# Refining a nanobody against a Pseudonocardiaceae phosphatase

A loop tryptophan, flanked by acidic side chains and a phenylalanine, marked the site on this target, a tyrosine specific protein phosphatases domain-containing protein from Pseudonocardiaceae. The structures, and every verdict on whether binding rose, fell or held, came from computation rather than measurement.

Target sequence: MQKPTTYPIHHNFPGHLSTMPRPSGGAALTADLTSLRARGTDILVSALTEREQQDLHLTAEATTATEAGLEFHAIPIGDFGIPNRDEITPTLTHLLDRLHGGAHVVVHCWAGIGRSSLLAASLLVMDGVAPTTAWQLITDARGVTVPETNEQRAWVDPFHVKHD

Starting nanobody: QVQLVESGGGLVQPGGSLRLSCAASGIIFSRSGTGWYRQAPGKQRELVARSNIYGRIRYADSVKGRFTISRDNDKSTVYLQMNSLKPEDTAVYYCNIDSFDIFDGPNEDSWGQGTQVTVSS

Structure prediction before any mutation:
Amino acid sequence: MQKPTTYPIHHNFPGHLSTMPRPSGGAALTADLTSLRARGTDILVSALTEREQQDLHLTAEATTATEAGLEFHAIPIGDFGIPNRDEITPTLTHLLDRLHGGAHVVVHCWAGIGRSSLLAASLLVMDGVAPTTAWQLITDARGVTVPETNEQRAWVDPFHVKHD
Amino acid sequence: QVQLVESGGGLVQPGGSLRLSCAASGIIFSRSGTGWYRQAPGKQRELVARSNIYGRIRYADSVKGRFTISRDNDKSTVYLQMNSLKPEDTAVYYCNIDSFDIFDGPNEDSWGQGTQVTVSS
């Protein structure tokens, strides 16, 4: 058993970046997060909204992740939506620093296709990957073309800046 | 076990219409997200239309205004009405159901066998 299934993205971070569908909720949540940690995950990121967490019985995800030894971040994004750039950039910068430090980061939403790919693409683009290439790397890992909308595609473009 | 059967594909002239159906079994259909994806030769599978469990609908920009996703919960069936078909719509169309199972998070997407749509130029 290797639940949850993770989709590793092929890119030369010192760490590793993957997408994933939601973990199991309720009584099954601890086993899923323990499995993630045992397989080497250091940081778990959720793109679920509060409503989705309630409906999936994931309201204990943050505390359960911490108890399993995972660092946890919530970046709620509406399904089919985009987040506020200024609001989430500090978290994305932290995640990128952790990836450069060798951390294994897993990003999930409901199905692990739309919102998780937006966050993963942002991290790749912030690391200097051209946006078109970033989307292709995530598509190759997941087996479904991402992003879901042109709005999502354009949203990551401003992260592609030169560093001095 | 989830079973999905797509139907309604075929050969059609540009500007024509087709209606695809996907009959689902083995799931709680009324509590599931539904969608249609397509795959043209040599390409990855891509979104055509998706409706989440809260009823929010999104279409790929290339089909917006021409295609309509709908569902019939009593028949456990999702539909895709395709109007004003173009040669670039030629693909195998797959239905996808995003199962709502709280206690057994998904390991794999649920896909049917697909139905071929060919728009002759």

Numbering ran sequentially along each chain, without an antibody scheme. In the starting model, the nanobody's CDR2 covered target D55, D79 and F80, its CDR3 stretched from target W110 to the target's N-terminal segment, and its framework lay along target V144 to N150. Each mutant was built on the best design so far, the baseline, and compared with it.

## 1. D98N/N107L

D98N/N107L weakened the modelled interaction and was dropped. Binder N98 still rested against target W110 but lacked the aspartate's hydrogen bond. Binder L107 gave up the asparagine's hold on target K3 and T5 and only grazed target R22. Hydrogen bonds from binder R56, I102 and G105 also disappeared, so the disturbance spread beyond the substituted residues.

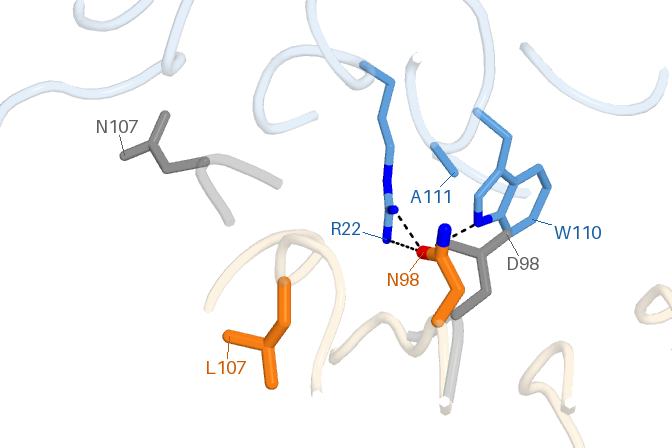
D98N/N107L near target R22, W110 and A111, with the old binder laid onto the new pose, old side chains gray, new ones orange and target residues blue. Dashes in these pictures mark polar contacts in a single prediction; the text goes by what most predictions agree on, which may be fewer bonds.

## 2. R50L/N52I/D101E

With R50L/N52I/D101E, the modelled interaction became much weaker, and the nanobody could not be placed reliably. Binder R50 had formed salt bridges with target D79 and E148, while binder N52 had hydrogen-bonded to that same aspartate. Aliphatic replacements probably left these carboxylates without partners, though D101E may have contributed.

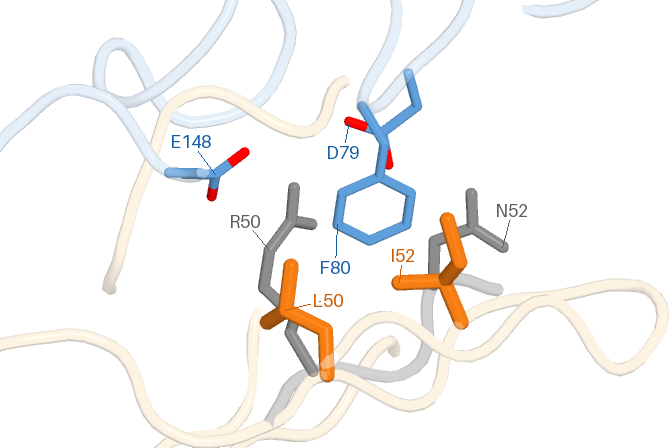
R50L/N52I laid onto the earlier pose, beside target D79, F80 and E148.

## 3. D98Y/D104K

The D98Y/D104K mutant had a weaker modelled interaction than the baseline. Despite its ring, binder Y98 hardly met target W110. The charge reversal at binder 104 removed a salt bridge to target K3, and binder G105 and N107 lost contact with that lysine too, suggesting a loosened CDR3.

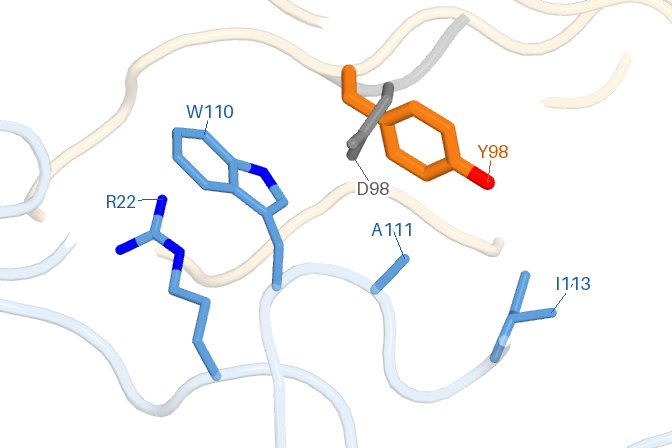
D98Y among target R22, W110, A111 and I113.

## 4. R50V/F100W

R50V/F100W made the modelled interaction far weaker, leaving no trustworthy pose. Valine could not replace binder R50's charge pairing, and tryptophan may have been too bulky where binder F100 had fitted against target D55, L56 and W110. The two effects could not be separated.

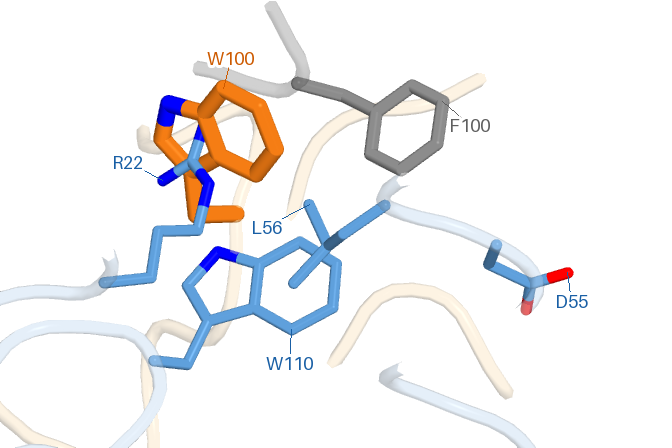
F100W superimposed on the earlier pose, with target R22, D55, L56 and W110.

## 5. R56Y/F100Y

The modelled interaction weakened with R56Y/F100Y. Binder Y56 stayed against target F80 but lost the arginine's hydrogen bond to the target D79 backbone. Binder Y100 kept the phenylalanine's packing and added a hydrogen bond to the target D55 backbone. That gain apparently failed to offset the losses, which included CDR3 contacts with target K3.

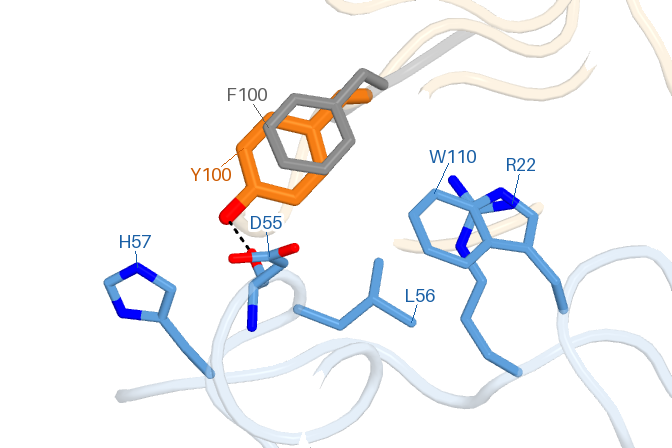
F100Y alongside target D55, L56, H57 and W110.

## 6. D101E/D104P

D101E/D104P gave a much weaker modelled interaction and no dependable structure. Binder D101 had only brushed target R22, whereas binder D104 had paired with target K3. Proline removed that charge and may have distorted the loop, but there were no reliable new contacts to confirm it.

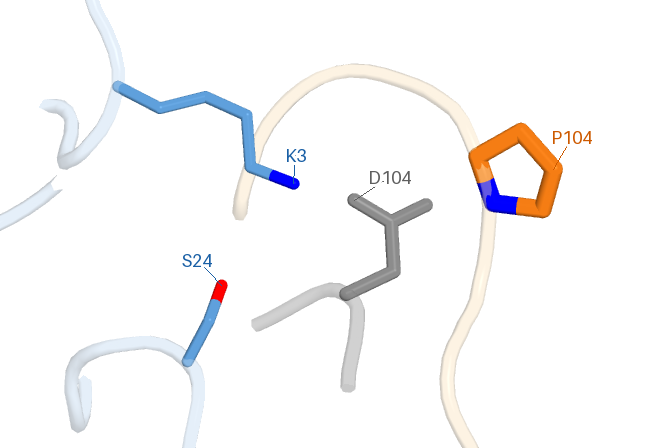
D104P placed on the earlier pose, near target K3 and S24.

## 7. S99G/G105S

After S99G/G105S, the modelled interaction was far weaker and the pose uncertain, so the starting nanobody remained the baseline. Binder S99 had made little contact, while the backbone of binder G105 had hydrogen-bonded to target K3 and S24. Moving a glycine changes where a loop bends easily, which may have altered the path of CDR3.

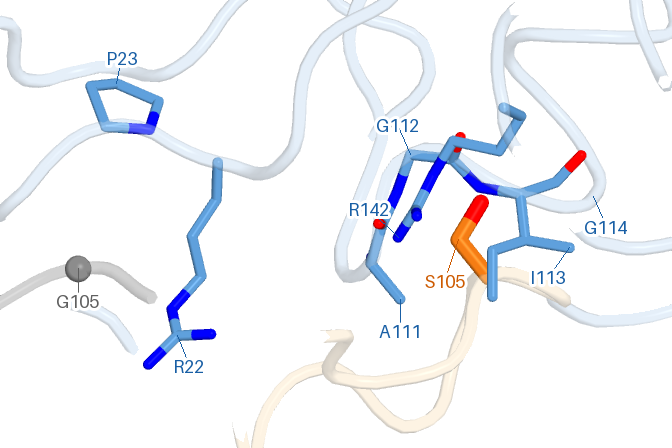
G105S overlaid on the earlier pose, with target R22, P23, I113 and R142.

## 8. R31L/G33L/R58N

R31L/G33L/R58N strengthened the modelled interaction and became the baseline. Binder L33 reached target W110, putting a nonpolar side chain where glycine had offered none. Binder N58 kept the contact with target F80 and added a hydrogen bond to the target E148 backbone. Either could have helped, while binder L31, like the arginine before it, made no steady contact.

In the framework, binder Q44 gained hydrogen bonds to target Q136 and D140, and binder R45 settled against target V144. Binder G105 lost its hydrogen bonds, so these were evidently dispensable here.

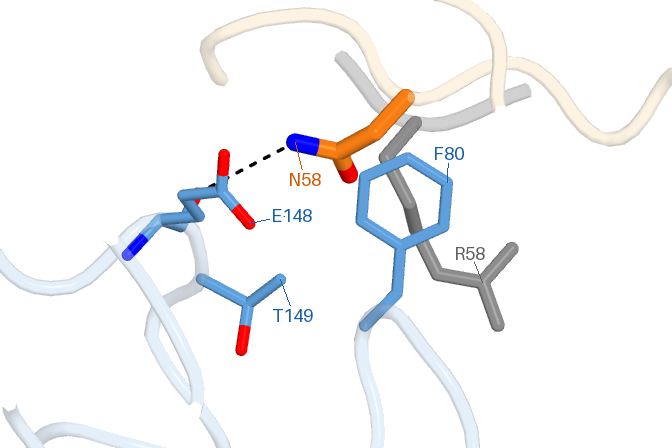
R58N beside target F80, E148 and T149.

## 9. N52H/I53V

N52H/I53V left the modelled interaction much weaker. Binder H52 hydrogen-bonded to target E52 and D79 and touched target W110, but abandoned the asparagine's packing against target F80. The shorter binder V53 kept target W110 and lost target D55. With gains as well as losses, the contacts did not readily explain so large a decline.

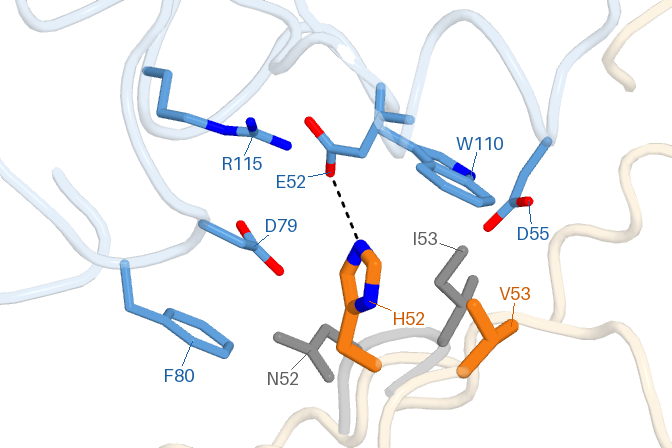
N52H/I53V amid target E52, D55, D79, F80 and W110.

## 10. N58H/I102L

The modelled interaction was essentially unchanged by N58H/I102L, and the baseline stood. Binder H58 preserved the hydrogen bond to the target E148 backbone and packed against target F80 and T149, suggesting that histidine could do the asparagine's job. Binder L102 retained target H57 but lost the isoleucine's contacts with target G25 and L56, and some framework contacts slipped.

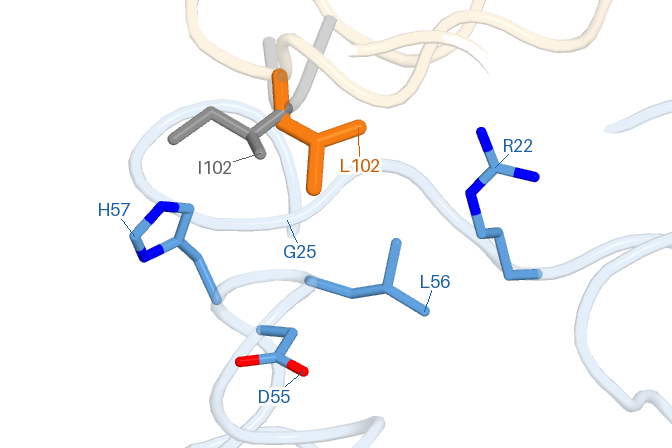
I102L near target G25, L56 and H57.

## 11. I53P/S99G

With I53P/S99G, the modelled interaction grew stronger, and both substitutions were carried forward. Binder P53 held target W110 and released target D55, much as valine had, but its ring may also have steadied CDR2. Binder G99 made a backbone hydrogen bond to target R22, where serine had lacked a steady partner.

Binder Y54 and the backbone of binder D98 gained contacts with target W110 as binder F100 left it. S99G had also been in the much weaker mutant 7, so any benefit from it probably depended on its surroundings.

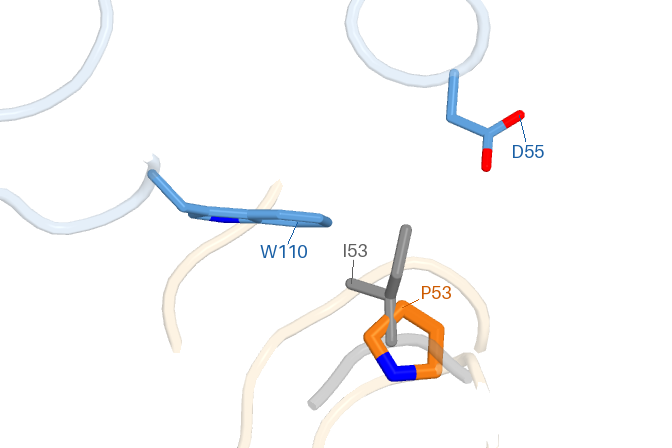
I53P next to target D55 and W110.

## 12. R50Y/N58M

R50Y/N58M sharply weakened the modelled interaction. Binder Y50 lay against target D79 and F80 but could not reproduce the arginine's salt bridges. Binder M58 touched target F80 without bonding to the target E148 backbone. Packing alone seemed a poor substitute for polar pairing on this acidic patch.

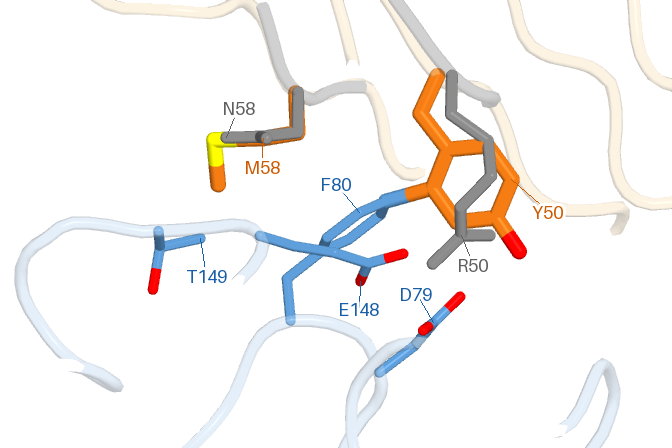
R50Y/N58M with target D79, F80, E148 and T149.

## 13. D98N/E108V

The D98N/E108V mutant showed a stronger modelled interaction and took over as the baseline. By this stage binder D98 had formed a salt bridge with target R22. Asparagine exchanged it for hydrogen bonds to target R22 and W110, keeping the backbone bond and packing with the tryptophan. Binder L31 also reached target D55, and binder N107 bonded to the target P23 backbone.

Binder position 108 made no steady contact before or after, although an indirect effect was possible. D98N had fared differently in mutant 1, with another partner substitution and an earlier baseline.

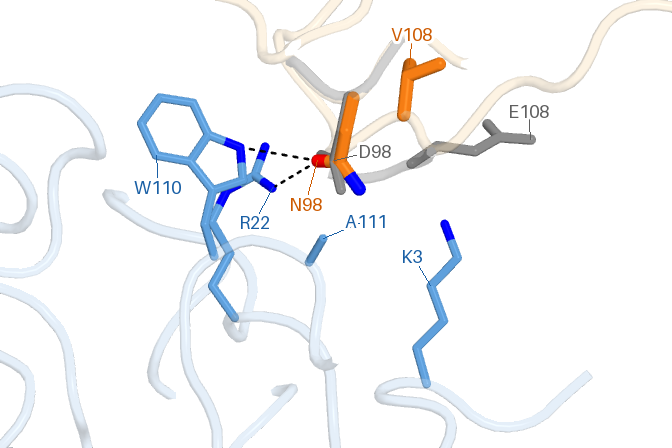
D98N/E108V with target K3, R22, W110 and A111.

## 14. Y54F/N58S/N107G

A far weaker modelled interaction followed Y54F/N58S/N107G. Without the hydroxyl, binder F54 lost the hydrogen bond to target D55, along with packing against target R51 and E52. Binder S58 no longer bonded to the target E148 backbone, and binder G107 surrendered the hydrogen bonds to target R22 and P23. Each substitution removed polar contacts, so none could be blamed alone.

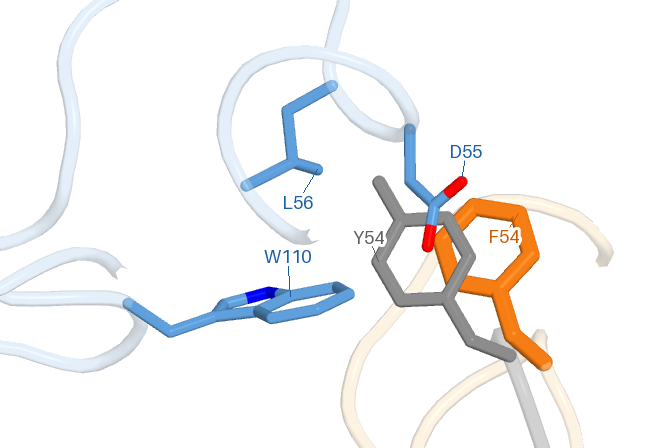
Y54F beside target D55, L56 and W110, with the old binder laid onto the new pose.

## 15. N58Y/G99P

N58Y/G99P greatly weakened the modelled interaction and shifted the pose. Binder Y58 spread over target F80, E148 and T149 but lacked the asparagine's hydrogen bond. Binder P99 kept a backbone bond to target R22, although binder N107 lost its bond to that residue's backbone. Tyrosine's bulk or proline's rigidity could have forced the shift.

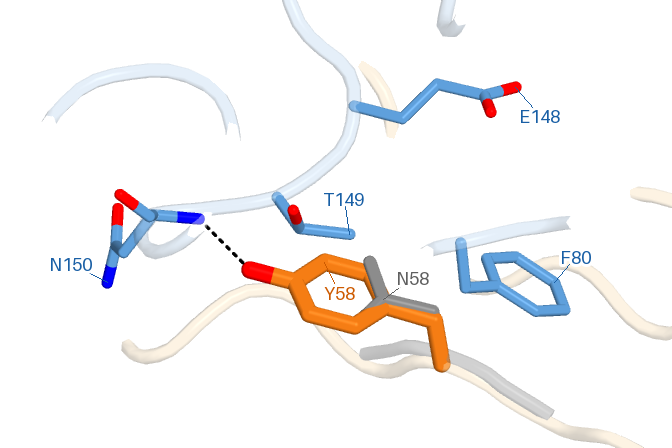
N58Y near target F80, E148, T149 and N150.

## 16. L33F/N52E/F100Y

The modelled interaction became much weaker with L33F/N52E/F100Y, and no credible pose emerged. Binder N52 had hydrogen-bonded to target D79, so glutamate there probably set like charges together. Larger side chains may also have crowded the places where binder L33 had met target W110 and binder F100 had met target L56.

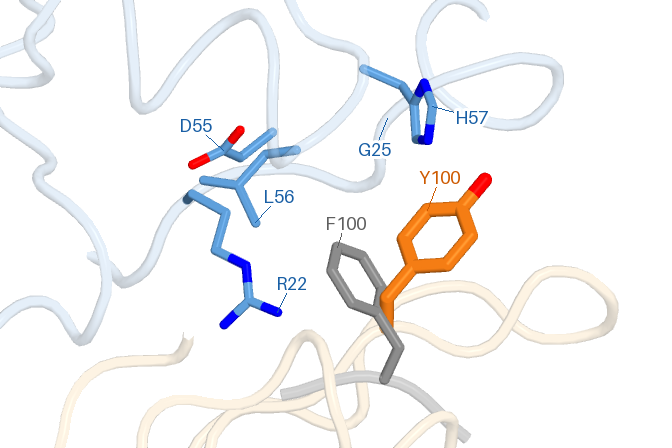
F100Y with target R22, G25, D55, L56 and H57.

## The final design and what the target favored

Mutant 13 was the best design overall, with a modelled interaction far stronger than the starting nanobody's and a confidently predicted interface. It carried R31L/G33L/I53P/R58N/D98N/S99G/E108V.

Final nanobody: QVQLVESGGGLVQPGGSLRLSCAASGIIFSLSLTGWYRQAPGKQRELVARSNPYGRINYADSVKGRFTISRDNDKSTVYLQMNSLKPEDTAVYYCNINGFDIFDGPNVDSWGQGTQVTVSS

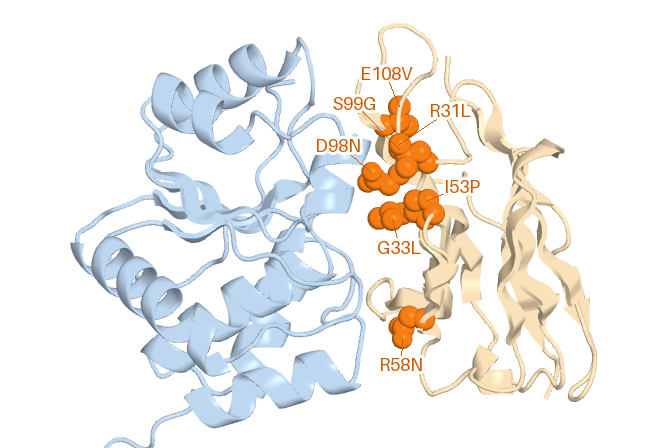
The whole final complex, with the target pale blue, the binder pale orange and side chains that differ from the start as orange spheres.

The predictions favored surrounding target W110 with modest nonpolar side chains, binder L33 and P53, together with binder Y54, which also hydrogen-bonded to target D55. In CDR3 they favored amides at binder 98 and 107 and glycine at 99, all bonding to target R22, with binder F100 against target L56. Binder Y37, Q44 to L47, D61 and W111 formed a framework contact along target Q136 to N150 that no substitution tested.

Around target D79, F80 and E148, the preference was for arginine at binder 50, a small neutral amide at 52, and a side chain at 58 able to bond to the target backbone, either asparagine or histidine. The predictions argued against removing the charge at binder 50, replacing the asparagines at 52 or 107, losing the hydrogen bonds at 54 or 58, enlarging 100, or putting proline at 99 or 104. Because every mutant combined substitutions, these preferences remained inferences about individual positions.